Designing a minibinder against a Meloidogyne GOLD domain protein

A tyrosine stands out at this site, offering a binder both an aromatic ring to lean on and a backbone to pair with. It belongs to our target, a GOLD domain-containing protein from Meloidogyne.

The target sequence, possibly a single domain of the protein: MWLFNYFSLLILFIFNCWGDQQLPESVTPPIQTPPQQEEIIMAIFVPAGKVECIYQPIVNLKYNSFEVDYQVIEGGENDISFILKSPSGIIIASEQQKTDGSHKIILDEPNHGRGDYAFCFDNSFSYSSDKRVYILIEF

The starting minibinder, 74 residues long: MSRYKLSEAKPVEDEDDKLVQEITNEDTGETAKYTASYFDEEEGVYHFEGDLRLPNDSGDYVSFELRARVRLEQ

Predicted complex (target, then binder):
Amino acid sequence: MWLFNYFSLLILFIFNCWGDQQLPESVTPPIQTPPQQEEIIMAIFVPAGKVECIYQPIVNLKYNSFEVDYQVIEGGENDISFILKSPSGIIIASEQQKTDGSHKIILDEPNHGRGDYAFCFDNSFSYSSDKRVYILIEF
Amino acid sequence: MSRYKLSEAKPVEDEDDKLVQEITNEDTGETAKYTASYFDEEEGVYHFEGDLRLPNDSGDYVSFELRARVRLEQ
Repeated sequence: MWLFNYFSLLILFIFNCWGDQQLPESVTPPIQTPPQQEEIIMAIFVPAGKVECIYQPIVNLKYNSFEVDYQVIEGGENDISFILKSPSGIIIASEQQKTDGSHKIILDEPNHGRGDYAFCFDNSFSYSSDKRVYILIEF
Repeated sequence: MSRYKLSEAKPVEDEDDKLVQEITNEDTGETAKYTASYFDEEEGVYHFEGDLRLPNDSGDYVSFELRARVRLEQ
């Protein structure tokens, strides 16, 4: 009978240690829900004579409202026309040749709702001056 | 008139800690993409930064300087 057989059995006892599998199996990370947008900042260039529209899907049920702010930061008389459309196409705001504007939209109001909101920047009145527009959307 | 659509942020395939956003010209289908620049672990917020260009309906380019903050729900 050889001592080596006892060493093999002792090695098996060492591997019976269930405590070395104490991986901290923490609770899985928080439930992976769709990411929630907090803020979008854009600066866009709107050529003379053009209208540029930005569509933003606003559909997450956790949103109660959003605010959109715009400001012309460069170009001509620093003016732009602005149209805000609801997902159903209702014009929520129409402002002509303004330097800036600010609108807070409560989603649960009858004419607002959830879906693709349109933010249109209209420089069609300008024949020679391109505009640069700063846009902030907050949720 | 040109129409540009922003996407919601979505996971990058095979990278569970990365998000991507898109802006698409709805008339041409041309798309520009951002991946998140960094993730702030203390806030649980992805930060997006980038400069993109997409053509308008006249063939001129519209430039976008984009920054976004996107929260992972806990």

Binder strand 1 pairs with the target from V51 to that tyrosine, Y55, while binder strand 6 runs along target Q36 to A43. Every structure and every effect on binding described here is a computational prediction, not a laboratory measurement. Each candidate is compared with the parent sequence, the best design up to that point, and all mutations are in the binder.

1. Problem: What does Q21→T, in strand 2, do? Solution: Predicted binding is about the same, and the parent sequence stays. Glutamine hydrogen-bonds to target Q37, whereas the shorter threonine makes no lasting contact, so that bond seems dispensable.

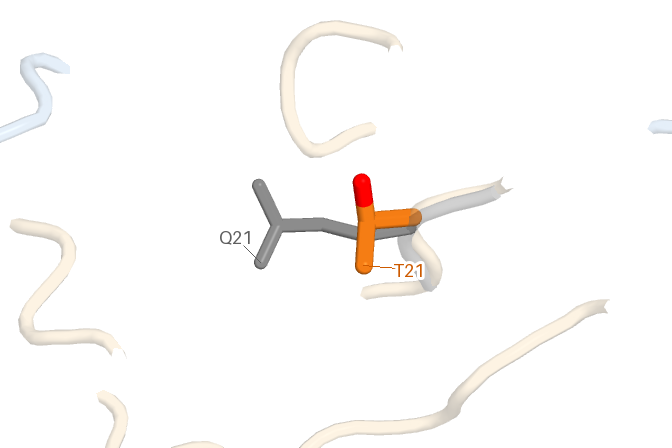
Q21→T with the old binder overlaid on the new pose, the old side chain gray and the new one orange; target residues, blue in close-ups, are too distant to appear here. In every panel, a dashed line is a polar contact in that particular model; the discussion ignores those that don't recur across predictions.

2. Problem: How does I23→M, further along strand 2, fare? Solution: The modelled interface improves, and this candidate becomes the parent sequence. Isoleucine has no stable partner, but methionine rests against target M42, probably because its longer, flexible chain reaches that hydrophobic surface. Binder S63 also gains a backbone hydrogen bond with target F45.

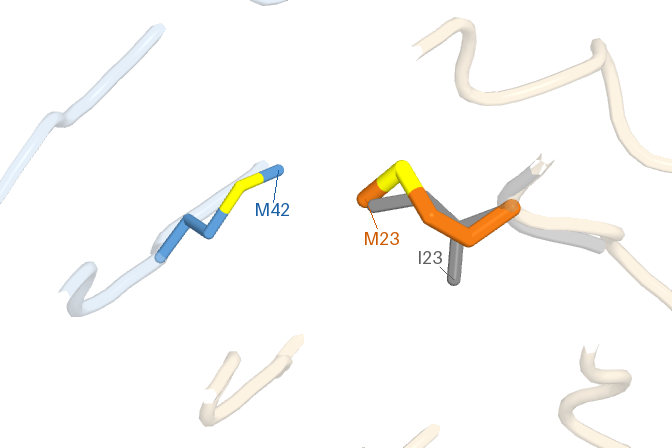
I23→M beside target M42.

3. Problem: What follows from E65→I in strand 6? Solution: The mutation is predicted to diminish binding. Both residues touch target A43 and bond to its backbone, so the local contacts offer no explanation. Elsewhere, binder M23 and V62 lose target M42 and I44, which may contribute.

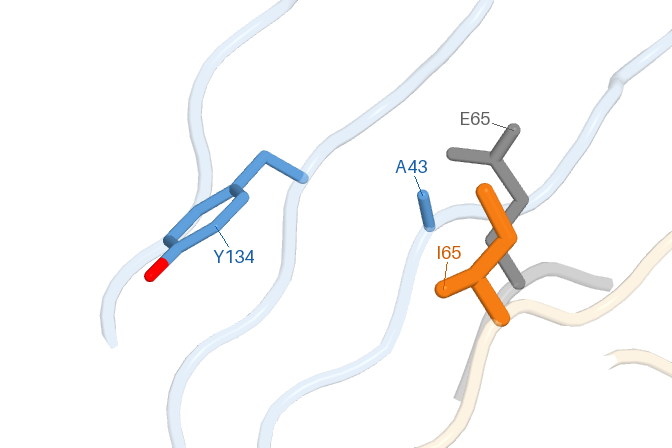
E65→I with target A43 and Y134.

4. Problem: What if R3→E in strand 1, E41→P in a loop and R67→T in strand 6 come together? Solution: The modelled interface deteriorates. Binder E3 stays against target Y55 and adds a hydrogen bond, binder position 41 remains out of contact, and T67 retains the backbone bond to target I41. Binder Q21 loses its bond to target Q37, but no single mutation can be blamed.

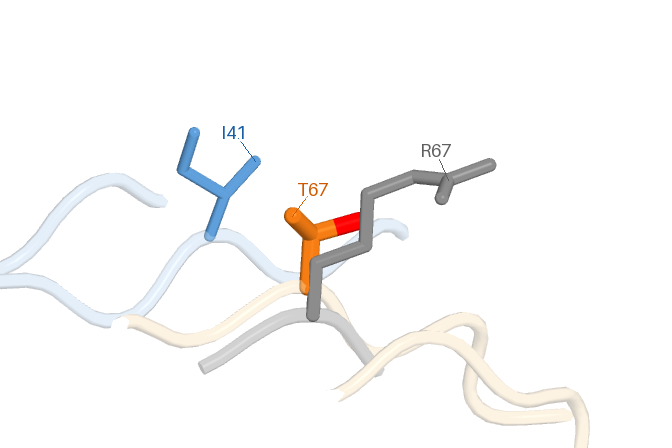
R67→T next to target I41.

5. Problem: Does K5→Y, in strand 1, make a difference? Solution: The modelled interface holds roughly level, and the mutation is not kept. Lysine lies against target Y55 and P57 and forms a salt bridge with D116; tyrosine retains only P57. A new salt bridge from binder E65 to target R132 may compensate.

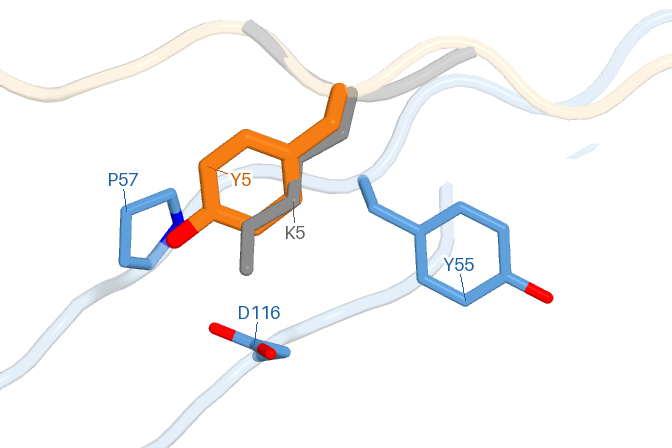
K5→Y with target Y55, P57 and D116.

6. Problem: What comes of combining the loop mutation S58→A with F64→Y and R71→Y in strand 6? Solution: Together they are predicted to diminish binding sharply. Alanine lacks the hydroxyl that bonds to target K50, and Y64 loses target M42. Y71 keeps its backbone bond to target Q36 but, being uncharged, gives up the salt bridge with E38. This candidate cannot separate those losses.

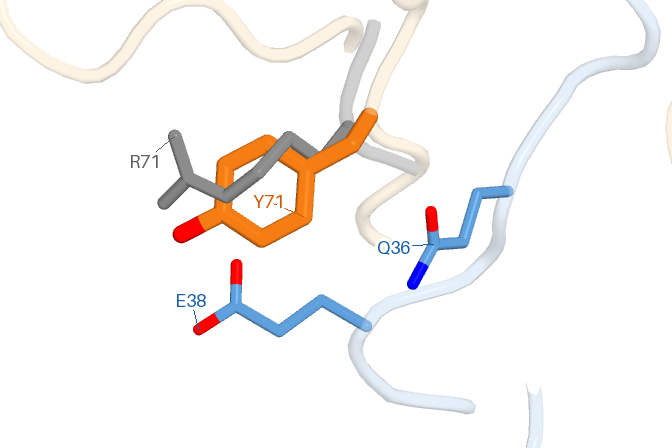
R71→Y near target Q36 and E38, with the old binder overlaid on the new pose.

7. Problem: What does F64→Y do alone? Solution: The modelled interface deteriorates. Phenylalanine contacts target M42, I44 and I54, while tyrosine holds only I44, suggesting that this hydrophobic patch accommodates an added hydroxyl poorly. The decline is milder than in candidate 6, so one or both of the other mutations probably contribute there.

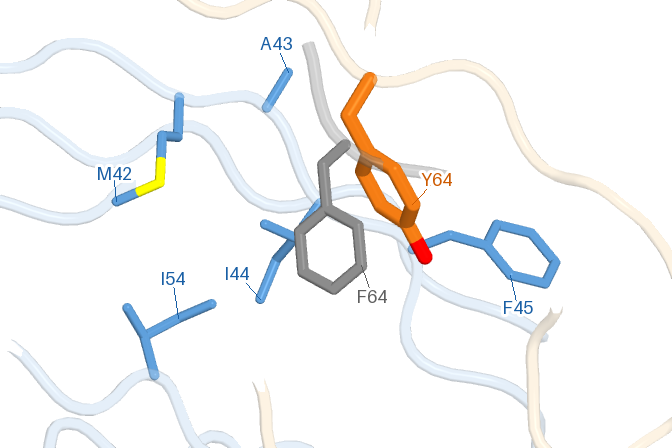
F64→Y among target M42, A43, I44, F45 and I54.

8. Problem: How does the design respond to Y4→A in strand 1? Solution: Predicted binding falls steeply. The backbone bonds to target C53 and Y55 survive, yet binder M23, N56 and S58 lose target M42, E52 and K50, respectively. The bulky ring may support the surrounding interface in a way that a methyl group cannot.

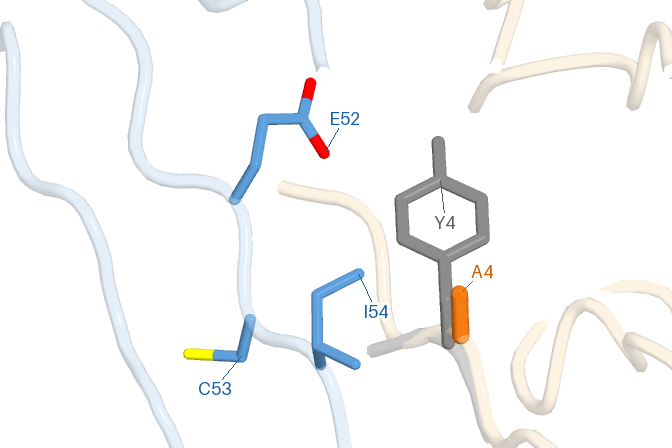
Y4→A with target E52, C53 and I54.

9. Problem: What happens with A9→L in a loop plus A68→D and L72→M in strand 6? Solution: This combination is predicted to diminish binding. L9 settles against target P35 and Q37, but M72 loses P35 and D68 loses alanine's contact with target I40. A carboxylate is plausibly unwelcome beside isoleucine, although its effect is not isolated.

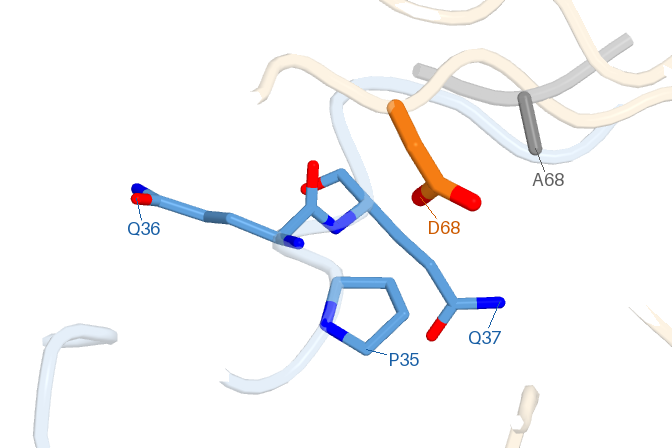
A68→D near target P35, Q36 and Q37, with the old binder overlaid on the new pose.

10. Problem: What does reversing a charge in strand 6, R67→E, bring? Solution: The modelled interface deteriorates. The backbone bond to target I41 persists, and the contacts do not explain the decline. Repulsion from the nearby acidic target residues E38 and E39 is one possibility.

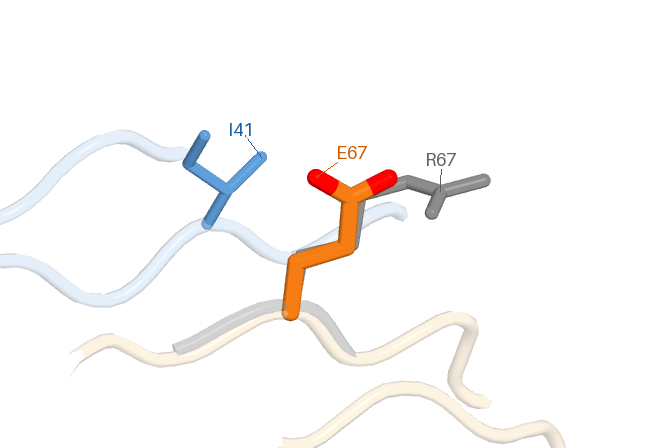
R67→E beside target I41.

11. Problem: Does E73→D, in the loop at the binder's end, matter? Solution: Predicted binding hardly moves, and the parent sequence stands. Glutamate touches target T33 and forms a salt bridge with K62, whereas the shorter aspartate only grazes target Q36. That bridge apparently adds little.

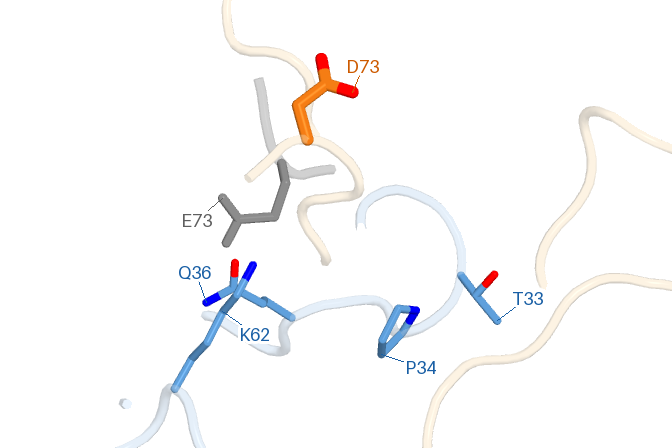
E73→D with target T33, P34, Q36 and K62.

12. Problem: What is the effect of the loop mutation S58→M? Solution: It is expected to diminish binding. Serine hydrogen-bonds to target K50, which methionine merely brushes, and nearby binder N56 loses its bond to target E52. A small polar side chain seems to suit this charged neighbourhood better.

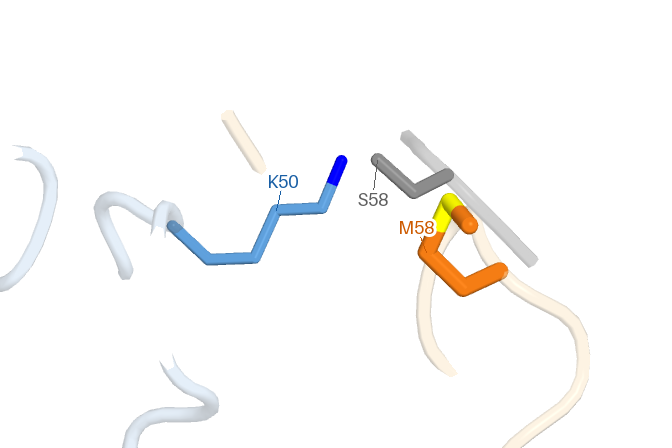
S58→M next to target K50.

13. Problem: Where does L19→Y, in strand 2, leave the design? Solution: The modelled interface deteriorates. Leucine sits against target P35, while tyrosine finds no consistent partner. The larger, more rigid side chain may fit poorly beside the proline ring.

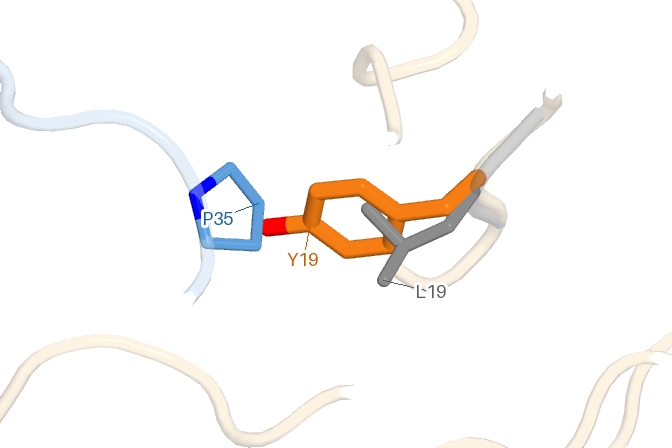
L19→Y beside target P35.

14. Problem: What about F64→I in strand 6? Solution: Predicted binding diminishes. Of phenylalanine's target partners M42, I44 and I54, isoleucine keeps only I44, just as tyrosine does. Hydrophobicity alone thus appears insufficient, and the patch seems to prefer the reach of a plain aromatic ring.

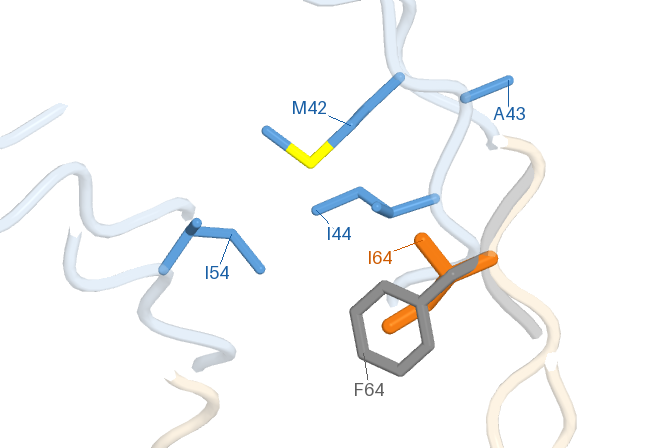
F64→I among target M42, A43, I44 and I54.

15. Problem: How does R3→F, in strand 1, turn out? Solution: The modelled interface deteriorates. Phenylalanine keeps arginine's contact with target Y55 and adds C53, but binder M23 loses target M42 and binder S63 loses its backbone bond to target F45. Those losses may outweigh the local gain.

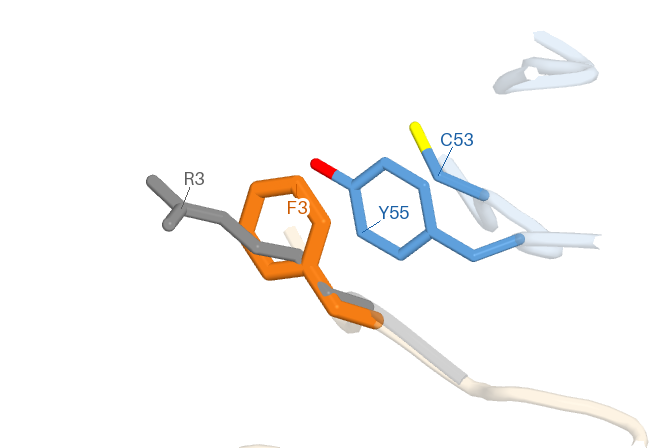
R3→F with target C53 and Y55.

16. Problem: What results from T35→L in strand 3 with D60→E and R67→T in strand 6? Solution: The trio is predicted to boost binding and is carried into the parent sequence. The longer E60 reaches target P47, which aspartate does not. Binder position 35 stays out of contact, and T67 preserves the backbone bond to target I41. Meanwhile, binder Y4 gains contact with target I54 and E52, including a hydrogen bond to the latter. The credit cannot be assigned to any one mutation.

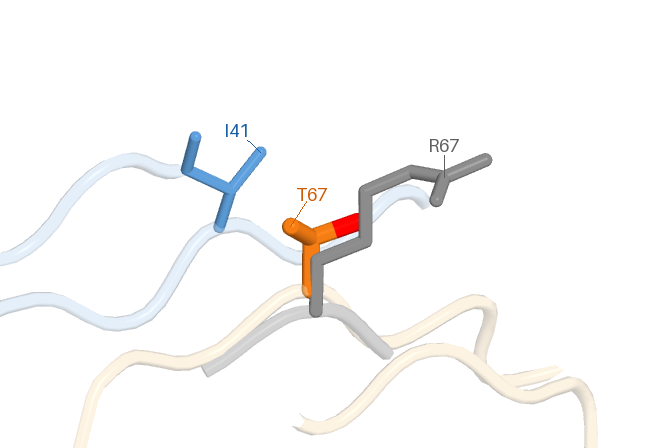
R67→T beside target I41.

17. Problem: How does K5→Y behave in this parent sequence? Solution: Here the modelled interface deteriorates. Tyrosine again keeps target P57 while losing Y55 and the D116 salt bridge. This time no replacement bridge appears, and binder Y4 and F64 lose target I54 and M42, respectively, which may explain the difference from candidate 5.

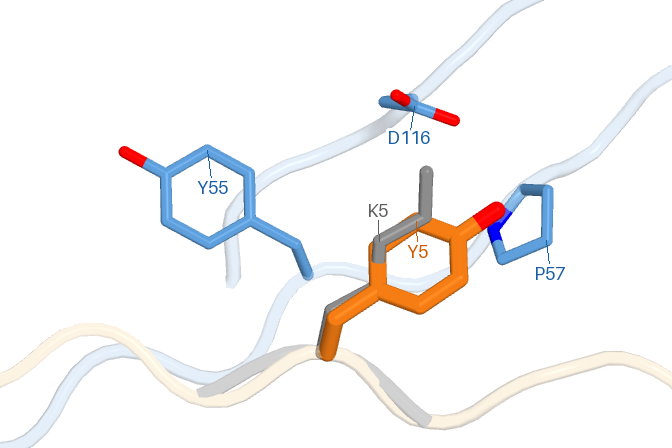
K5→Y near target Y55, P57 and D116.

18. Problem: What does N56→W, in strand 5, do? Solution: It is predicted to diminish binding greatly. Tryptophan trades asparagine's hydrogen bond to target E52 for contact with P47, while binder Y4 and M23 lose target E52 and M42. The large ring probably disrupts the polar network around E52.

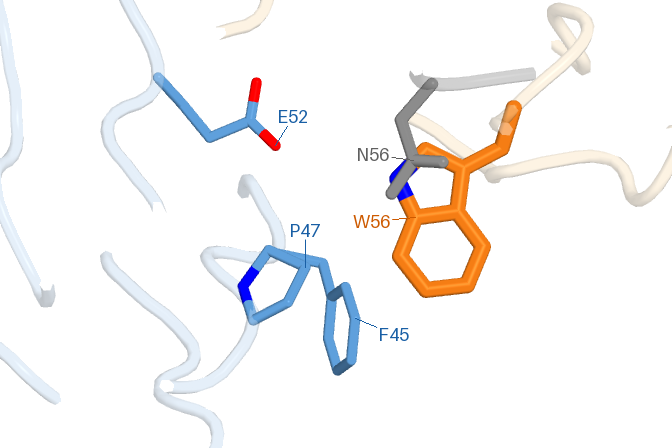
N56→W with target F45, P47 and E52, the old binder overlaid on the new pose.

The best design overall is candidate 16, which carries I23→M, T35→L, D60→E and R67→T. Its modelled interface is far better than the starting one and is predicted with confidence.

Its sequence: MSRYKLSEAKPVEDEDDKLVQEMTNEDTGETAKYLASYFDEEEGVYHFEGDLRLPNDSGEYVSFELTARVRLEQ

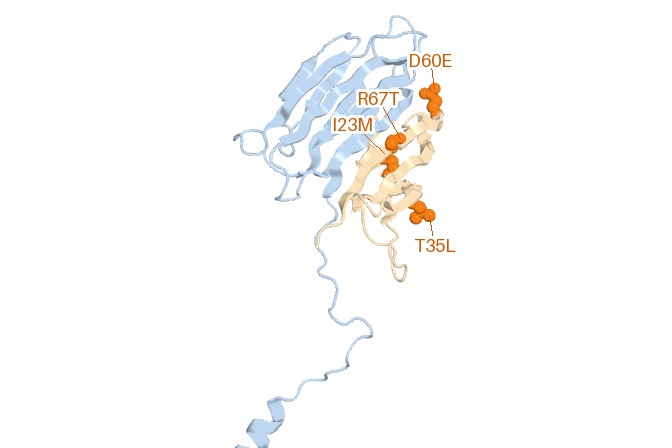
The whole final complex, with the target pale blue, the binder pale orange and the side chains that differ from the start as orange spheres.

What, then, does this target want? The predictions favor backbone pairing along two target stretches, with binder strand 1 against V51 to Y55 and strand 6 against Q36 to F45. For hydrophobic contact, they favor phenylalanine at binder position 64 over target M42, I44 and I54, a flexible methionine at binder position 23, and leucine rather than tyrosine at 19. On the polar side, they favor binder Y4 and N56 bonding to target E52, a small S58 facing target K50, and a positive K5 near target D116. Binder R69 and R71 pair with target E38, though neither is tested alone, and binder L35, E60 and T67 are supported only as a set.

In the binder, the predictions argue against shrinking Y4, replacing F64 with tyrosine or isoleucine, adding bulk at 56 or 58, placing a negative charge at 67, and swapping R3 or E65 for the hydrophobic residues tried. A new local contact is no guarantee of better predicted binding when contacts elsewhere are lost.